The target was a YokU family protein from Bacillaceae.

Target sequence: MQCKWCNSVNAFDSLEPAYWELPDGTRAVEMKDVPSIKCPDCDMVYIEEDMIEKIETHLMLINTKNLGATFTFKEFMDQPTLLKKNYFALNENS

Starting antibody Fv, with each chain numbered sequentially: VH: EVQLVESGGGLVQPGGSLRLSCAASGYTFTVYVMNWVRQAPGKGLEWVGWIIPSSGKATYAADFKRRFTFSLDTSKSTAYLQMNSLRAEDTAVYYCAKFAGPQISPYFYMDVWGQGTLVTVSS VL: DIQMTQSPSSLSASVGDRVTITCSASQDIGKDLNWYQQKPGKAPKVLIYFADRLQSGVPSRFSGSGSGTDFTLTISSLQPEDFATYYCQQDDKLPLTFGQGTKVEIK

Here is the predicted structure of the unmutated complex.
């Protein structure tokens, strides 16, 4: 596929580690196995814009306290989202 | 604290050569792409190119790739810009600037810049 | 190469004014657009990345919007320290390119 940086036709889909700052600004995390594009001709790795927006939307919708400093893209996407029905799980009686 | 400090600017005659240095501190040098950007007096910003410190691979804007060469000394956390066959239009403040986040990052913007070093090419 | 065109080239405004600067790309760049502020004698400083994301430590009066070819930087209430030149810069493809700059002067 075509590399966005150098226009090489040798870029390919890859699963790569990526570093993300959490929306609250408190820490950076390593997300493993992120769907990415790698170019062997310019050595860059990047994430397509729609995937960036998907990840950032999900970051705003989940409780990140359940994640460590390092987790996979699958673990990240499997986190339950904060929907109206789910956002008060902490209010369950003890 | 993350810091970049350029040095090596000065006055040089047309056709001359000059090597600029960019000393990096406060972060893992080999993890972040290093950019060179210049600004002629009273003018806007112009990207010169970048170097990937982990591989040493450099990419240049077309106007510079025959006359300018990037290099690294990773033991000193320092990037270099070798400028040859200098012309009057190369007169500018030269900045080094690192990309935010590691090379494998979703965003590509220059979050830390050096103070710049002035190169004057004059007869 | 992707050409970045800013408008206006300069403007004068009073403290408290809402200031809007536009940036147009010569082709679709998605949201691969950054905004920098540069004060006289200083290096540029990033304000906004990915079209609309505010850099840590940047005052909330700054905001960005747009996608595709047309982008806007807004200062909701201009302050005396906002006297500077503002540049847009695309990171969609090489070479990285900057707009020509917009100088904001305080009346």
């Amino acid at each position: 596929m075509q590399c966005k940086w150098c226009n090489s036709v040798n870029a390919f889909d890859s699963l790569e580690p990526a570093y993300w700052e959490l929306p609250d600004g408190t820490r950076a995390v390593e997300m493993k196995d992120v769907p990415s594009i790698k170019c062997p001709d310019c050595d860059m790795v990047y994430i397509e814009e729609d995937m960036i927006e998907k990840i950032e939307t999900h970051l705003m919708l989940i409780n990140t306290k359940n994640l460590g400093a390092t987790f996979t893209f699958k673990e990240f996407m499997d986190q339950p989202t904060l929907l109206k029905k789910n956002y008060f799980a902490l209010n369950e009686n003890s | 604290e993350v810091q970049l400090v350029e040095s090596g600017g000065g006055l040089v005659q047309p056709g001359g050569s000059l090597r600029l240095s960019c000393a990096a501190s406060g972060y893992t040098f080999t993890v972040y792409v290093m950019n060179w950007v210049r600004q002629a007096p009273g003018k806007g910003l112009e990207w010169v190119g970048w170097i990937i410190p982990s591989s040493g691979k450099a990419t240049y804007a077309a106007d510079f790739k025959r006359r300018f060469t990037f290099s690294l000394d990773t033991s000193k956390s320092t990037a270099y810009l070798q400028m040859n066959s200098l012309r009057a239009e190369d007169t500018a403040v030269y900045y080094c600037a690192k990309f935010a986040g590691p090379q494998i990052s979703p965003y590509f913007y220059m979050d830390v810049w050096g103070q710049g070093t002035l190169v004057t090419v004059s007869s | 190469d992707i050409q970045m065109t800013q408008s206006p080239s300069s403007l004068s405004a009073s403290v408290g004014d809402r200031v809007t600067i536009t940036c147009s790309a010569s082709q679709d760049i998605g949201k691969d657009l950054n905004w920098y502020q540069q004060k006289p004698g200083k290096a540029p400083k990033v304000l906004i990345y990915f079209a609309d994301r505010l850099q840590s430590g940047v005052p909330s009066r700054f905001s960005g919007s747009g996608s595709g070819t047309d982008f806007t930087l807004t200062i909701s209430s201009l302050q005396p320290e906002d006297f500077a030149t503002y540049y847009c810069q695309q990171d969609d493809k090489l070479p990285l390119t900057f707009g020509q700059g917009t100088k904001v002067e305080i009346k």

All structures and binding effects described here were computed, and none was measured.

Heavy I52N replaced an isoleucine in CDR-H2 that lay against target D43 and M44. With this substitution, affinity was predicted to stay about the same, and the starting design was kept. The asparagine formed a hydrogen bond to the backbone of D43, which perhaps offset the lost packing.

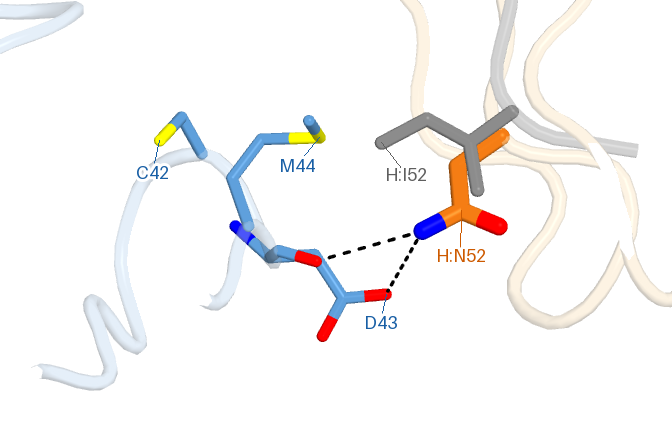
Heavy I52N near target C42, D43 and M44, with the old side chain gray, the new one orange and target residues blue. Throughout, dashed lines are the polar contacts of just the one model drawn; the text goes by what most predictions agree on, which may be fewer bonds.

Light F50R+L96W changed a CDR-L2 phenylalanine resting on target E49, I52 and E53, and a CDR-L3 leucine that grazed target W5. In their presence, modelled binding was diminished. The arginine formed salt bridges with E49 and E56 and the tryptophan met W5, but heavy V33 and Y107 lost packing. The new charge pairs may not have repaid the lost hydrophobic contact, though neither substitution was tested alone.

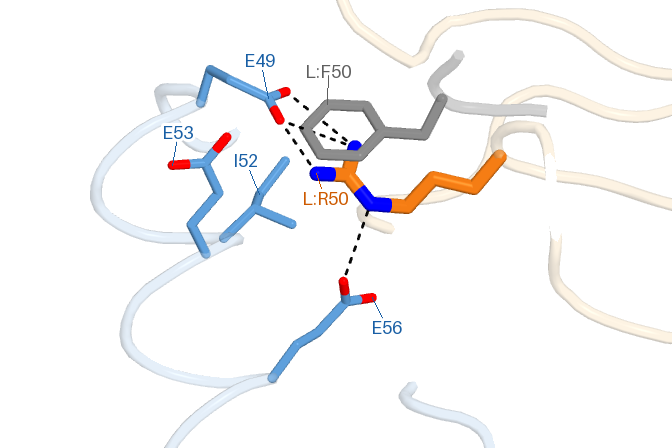
Light F50R among target E49, I52, E53 and E56.

Heavy I52A+Y107R altered the isoleucine over target D43 and M44, along with a CDR-H3 tyrosine that touched target I52 and E56 and hydrogen-bonded to the latter. Predicted binding trailed far behind that of the best design so far. No reliable binding geometry emerged, so the contacts could not explain the loss.

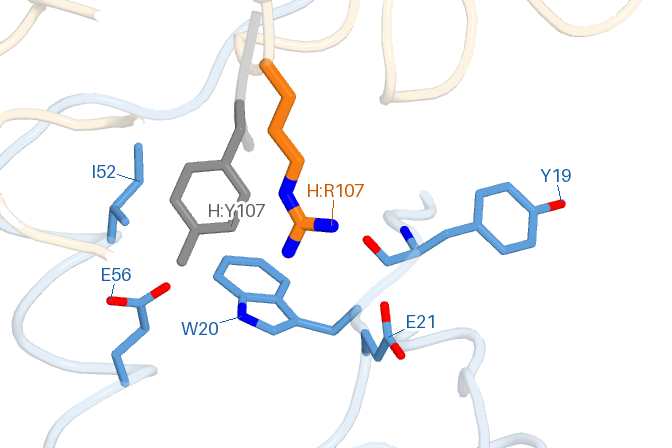
Heavy Y107R, laid onto the earlier design's pose, near target W20, I52 and E56.

Light F50Y added a hydroxyl to the ring covering target E49, I52 and E53. The variant looked, in the model, neither better nor worse than the best design so far and was set aside. The ring stayed on E49 and I52 while the hydroxyl bonded to E53, apparently gaining little over bonding to water.

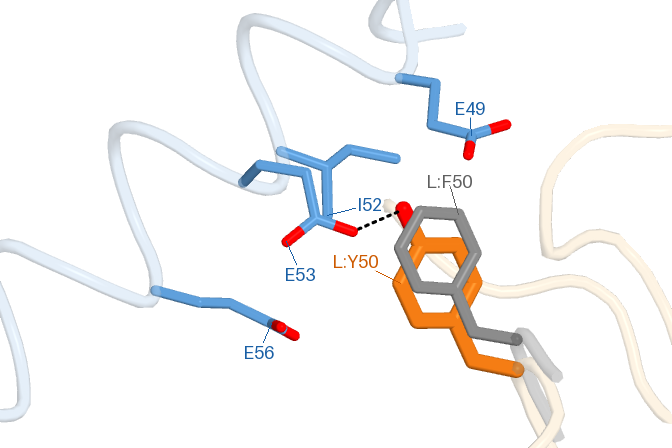
Light F50Y beside target E49, I52 and E53.

Heavy I104M+light R53S changed a CDR-H3 residue that touched target V45 and made a backbone-to-backbone hydrogen bond with target Y19, plus a CDR-L2 arginine paired with target E56. The computed effect on binding was strongly negative. The complex could not be modelled dependably. Serine cannot keep the salt bridge, but either substitution might have been responsible.

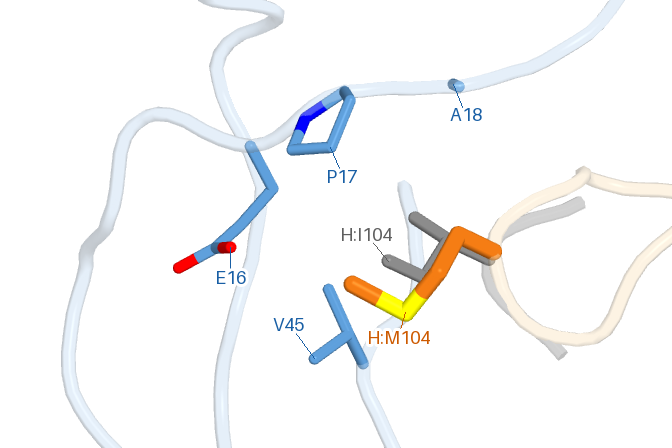
Heavy I104M near target P17, A18 and V45.

Heavy K57R+P102E replaced a CDR-H2 lysine, which lay along target D41 and C42 and bonded to the D41 backbone, and a CDR-H3 proline against target Y19. Affinity was expected to hold roughly steady, and the pair was not retained. Arginine reproduced the lysine's contacts, while glutamate only brushed Y19, suggesting that the proline's contact mattered little.

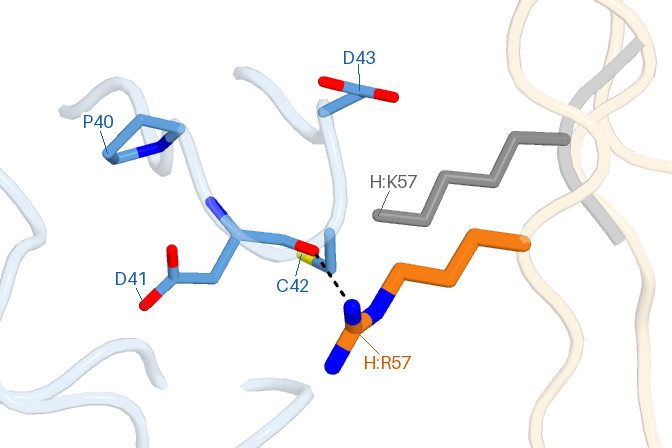
Heavy K57R alongside target D41 and C42.

Light D32L removed a CDR-L1 aspartate that formed a salt bridge with target K4 and sat close to target E49. With leucine present, predicted binding was enhanced, and this became the best design so far. The leucine hardly reached either residue, so the gain probably came from relieving repulsion with E49, which seems to have outweighed the salt bridge.

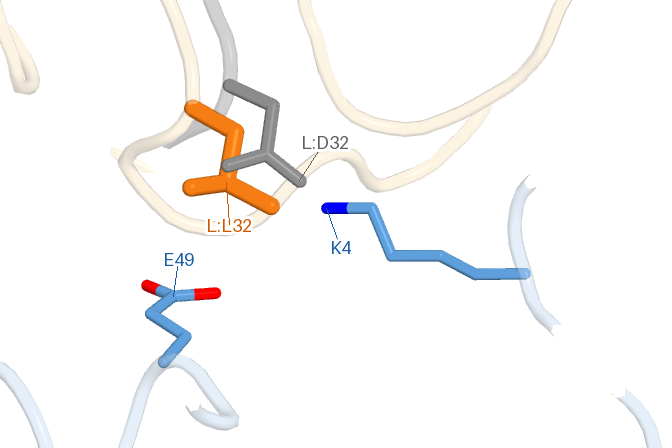
Light D32L near target K4 and E49.

Heavy P106Y exchanged the CDR-H3 proline nestled against target W20 and I52. Computed binding fell short of the best design so far. The tyrosine kept those contacts and also reached target I47, so the contacts did not account for the decline. Proline's rigidity may have helped shape the loop.

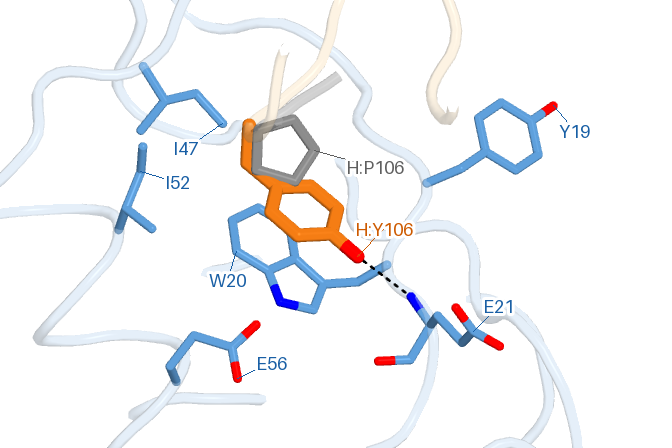
Heavy P106Y among target W20, I47 and I52.

Heavy F108V+light R53Y changed a CDR-H3 ring seated among target W5, M44 and Y46, and the arginine paired with target E56. The variant was modelled as a worse binder than the best design so far. Valine reached only W5, heavy V33 left M44, and the tyrosine touched E56 without a salt bridge. An underfilled hydrophobic site and the lost charge pair were both plausible causes.

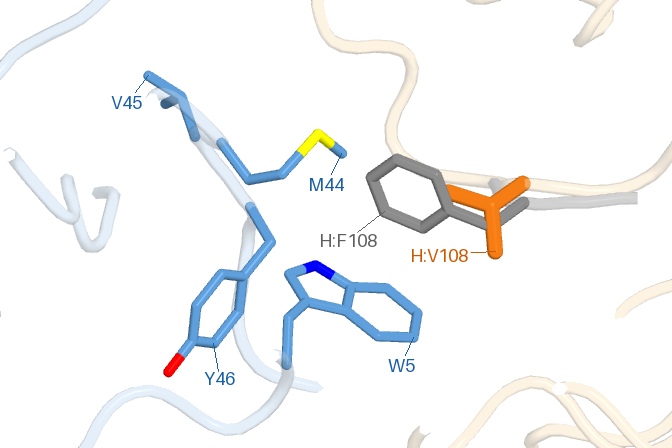
Heavy F108V facing target W5, M44 and Y46.

Heavy Y107H replaced the tyrosine that rested on target I52 and hydrogen-bonded to target E56. The predicted effect was positive, and the substitution joined light D32L in the best design so far. Histidine gave up I52 but lay against E56 and kept the hydrogen bond. Light R53 gained a salt bridge with target E53, from which light F50 withdrew. A smaller polar ring may have suited this acidic helix face better.

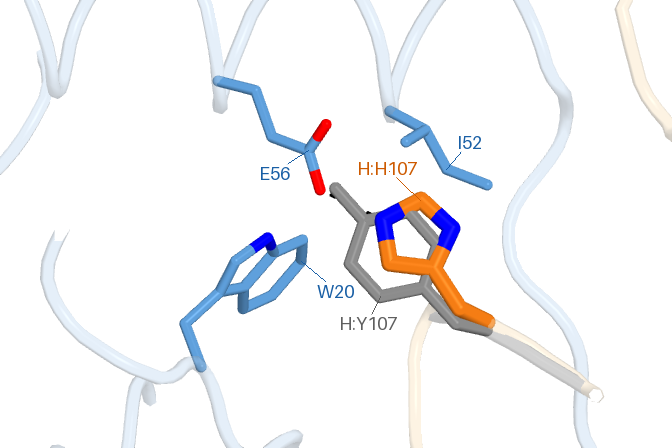
Heavy Y107H near target I52 and E56.

Heavy S105D+light G30Y altered a CDR-H3 serine and a CDR-L1 glycine that only skimmed target Y19 and E49, respectively. With these substitutions, affinity was predicted to drop sharply. The aspartate sat near the like charge of target E21, and the tyrosine pressed on target E49 and E53, while heavy V33, H107 and F108 all lost packing. Repulsion, added bulk or both may have displaced the antibody.

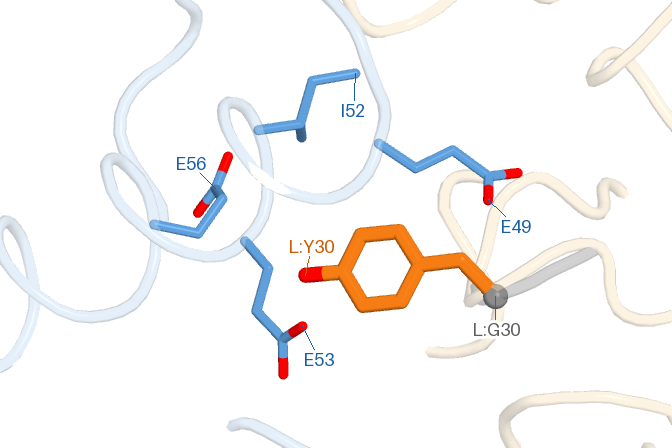
Light G30Y near target E49 and E53, with the old binder laid onto the new pose.

Heavy F108W+light F50L enlarged the ring among target W5, M44 and Y46 and removed the one over target E49 and I52. In their presence, binding appeared greatly diminished in the calculation. No trustworthy pose was found, leaving open whether crowding at one site or poorer coverage at the other was to blame.

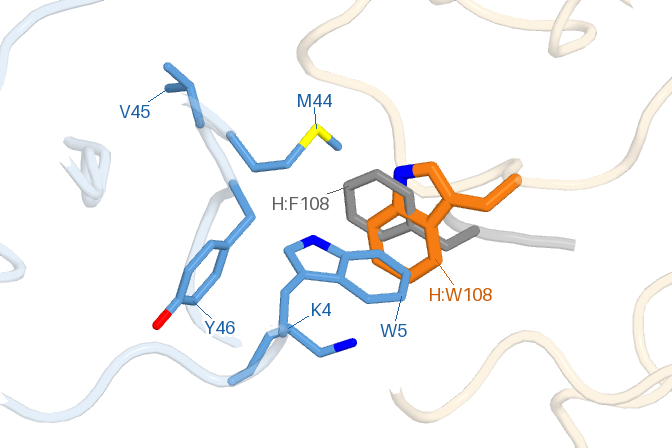
Heavy F108W near target W5, M44 and Y46.

Heavy H107F replaced the histidine that lay against target E56 and hydrogen-bonded to it. The variant's predicted binding trailed that of the best design so far. Phenylalanine touched target I52 but could not bond to E56, and the salt bridge from light R53 to target E53 disappeared. Since tyrosine and histidine had both bonded to E56, a polar ring seemed more useful here than a purely hydrophobic one.

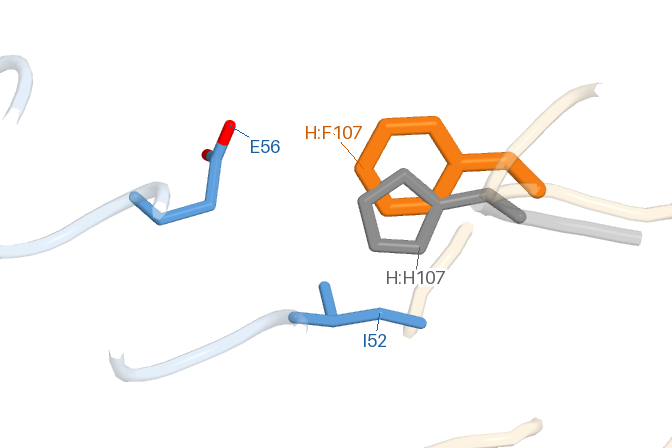
Heavy H107F near target I52 and E56.

Light F50Y was tried again, now alongside light L32 and heavy H107, where the phenylalanine covered target E49 and I52. This variant looked computationally like a worse binder than the best design so far. The hydroxyl again bonded to target E53, but light R53 lost its salt bridge there and heavy H107 lost its packing against target E56. The formerly neutral substitution may now have competed with the arginine for E53.

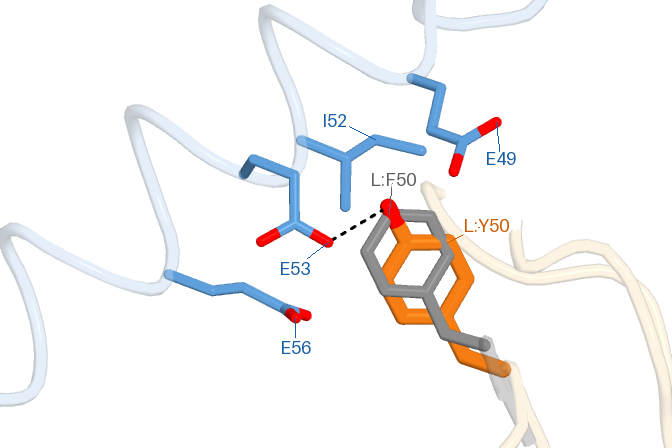
Light F50Y near target E49, I52 and E53.

Heavy W50K+F108N replaced the CDR-H2 tryptophan on target W5 and M44 and the phenylalanine on target W5, M44 and Y46. The modelled effect was strongly negative. Lysine kept only M44 and asparagine only W5, although heavy F99 moved against W5. Polar side chains were probably poor partners for this hydrophobic patch, but their separate costs were unknown.

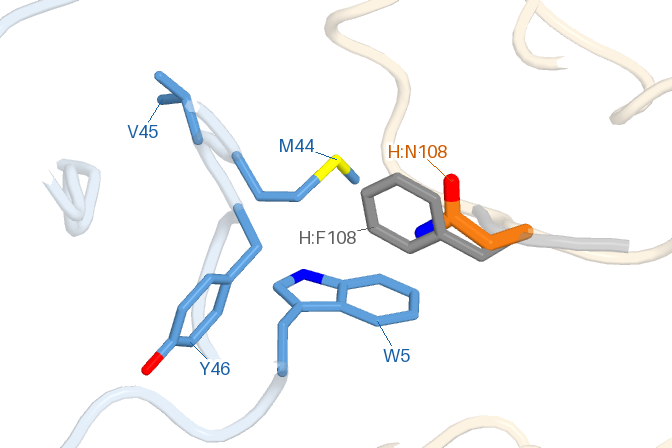
Heavy F108N facing target W5, M44 and Y46.

Heavy Y32D+Q103G changed residues in CDR-H1 and CDR-H3 that had no persistent contact with the target. Affinity was predicted to increase, and both were carried into the best design so far. The aspartate remained out of contact and the glycine merely grazed target Y19, so the contacts offered no explanation. An effect on loop shape was possible, but neither substitution could be credited alone.

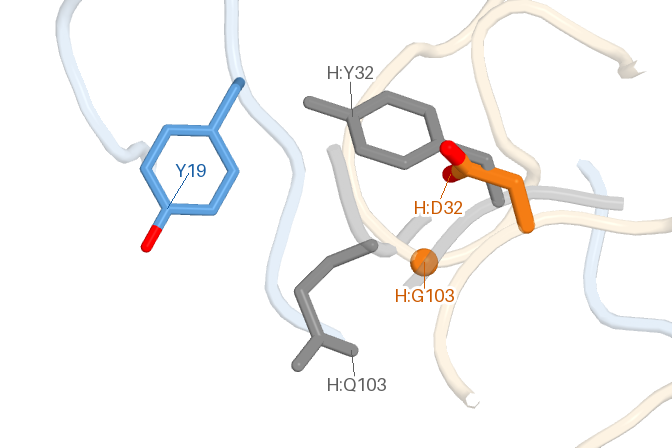
Heavy Q103G and Y32D, with target Y19.

Light F50Q removed the ring over target E49 and I52. With glutamine present, computed binding was greatly diminished. The new side chain left I52 and scarcely met E49, and light K31 and R53 both lost their salt bridges to target E53. The ring had probably both covered I52 and helped hold its charged neighbors in position.

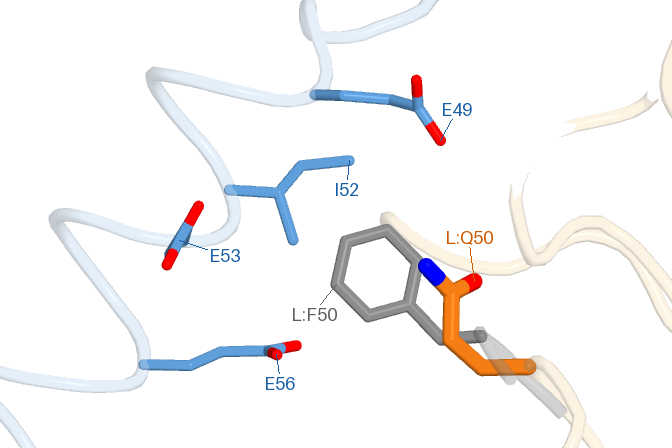
Light F50Q near target E49, I52 and E53.

Light D91F replaced a CDR-L3 aspartate whose backbone hydrogen-bonded to target K4. Predicted binding fell far below that of the best design so far. The hydrogen bond was lost and the ring only brushed target K4 and W5, and new contacts elsewhere did not compensate. The bulky side chain may have shifted the loop, or the negative charge near K4 may have been missed.

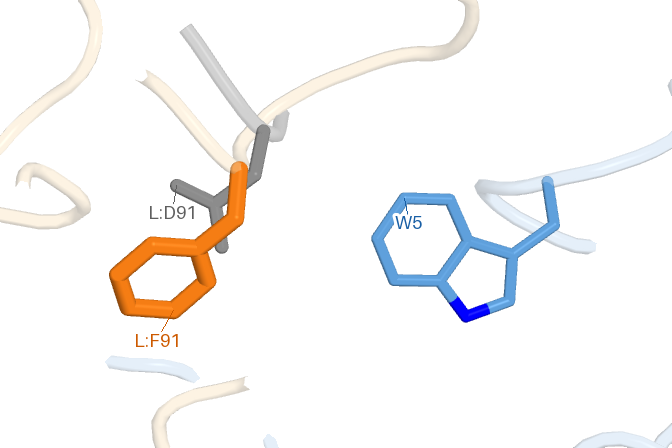
Light D91F near target W5.

The best design overall carried light D32L and heavy Y32D+Q103G+Y107H. It was predicted to bind far better than the starting design, with a confidently modelled interface.

Final sequence: VH: EVQLVESGGGLVQPGGSLRLSCAASGYTFTVDVMNWVRQAPGKGLEWVGWIIPSSGKATYAADFKRRFTFSLDTSKSTAYLQMNSLRAEDTAVYYCAKFAGPGISPHFYMDVWGQGTLVTVSS VL: DIQMTQSPSSLSASVGDRVTITCSASQDIGKLLNWYQQKPGKAPKVLIYFADRLQSGVPSRFSGSGSGTDFTLTISSLQPEDFATYYCQQDDKLPLTFGQGTKVEIK

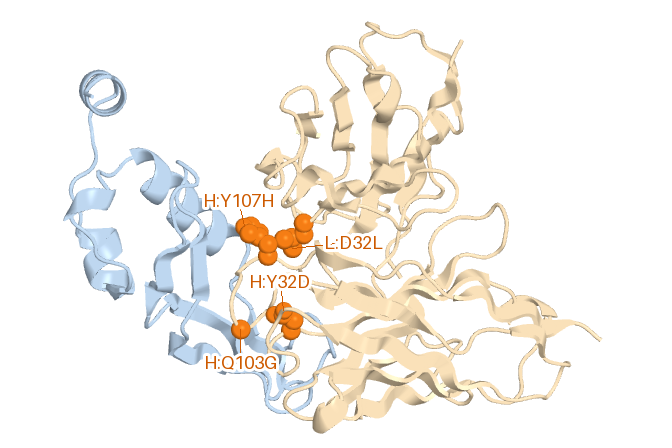
The whole final complex, with the target pale blue, the binder pale orange and side chains that differ from the start as orange spheres.

Overall, the predictions favored hydrophobic cover for target W5, M44 and Y46, supplied chiefly by heavy W50 and F108, with heavy V33 and light L94 and L96 around them. Variants that altered these rings all fared worse, though each carried a second substitution. Around target W20 and I52, the predictions favored proline at heavy 106 and phenylalanine at light 50. On the acidic helix they favored histidine at heavy 107 bonding to target E56, light K31 and R53 supplying salt bridges, and leucine over aspartate at light 32 beside target E49.

The backbone hydrogen bonds from heavy I104 to target Y19 and from light D91 to target K4 appeared worth preserving, while heavy 52 tolerated asparagine and heavy 57 arginine. The changes to avoid, on these predictions, were a flexible polar side chain at light 50, a hydroxyl competing for target E53, bulky rings at heavy 106 or light 91, and, less certainly, acidic residues close to the target's glutamates.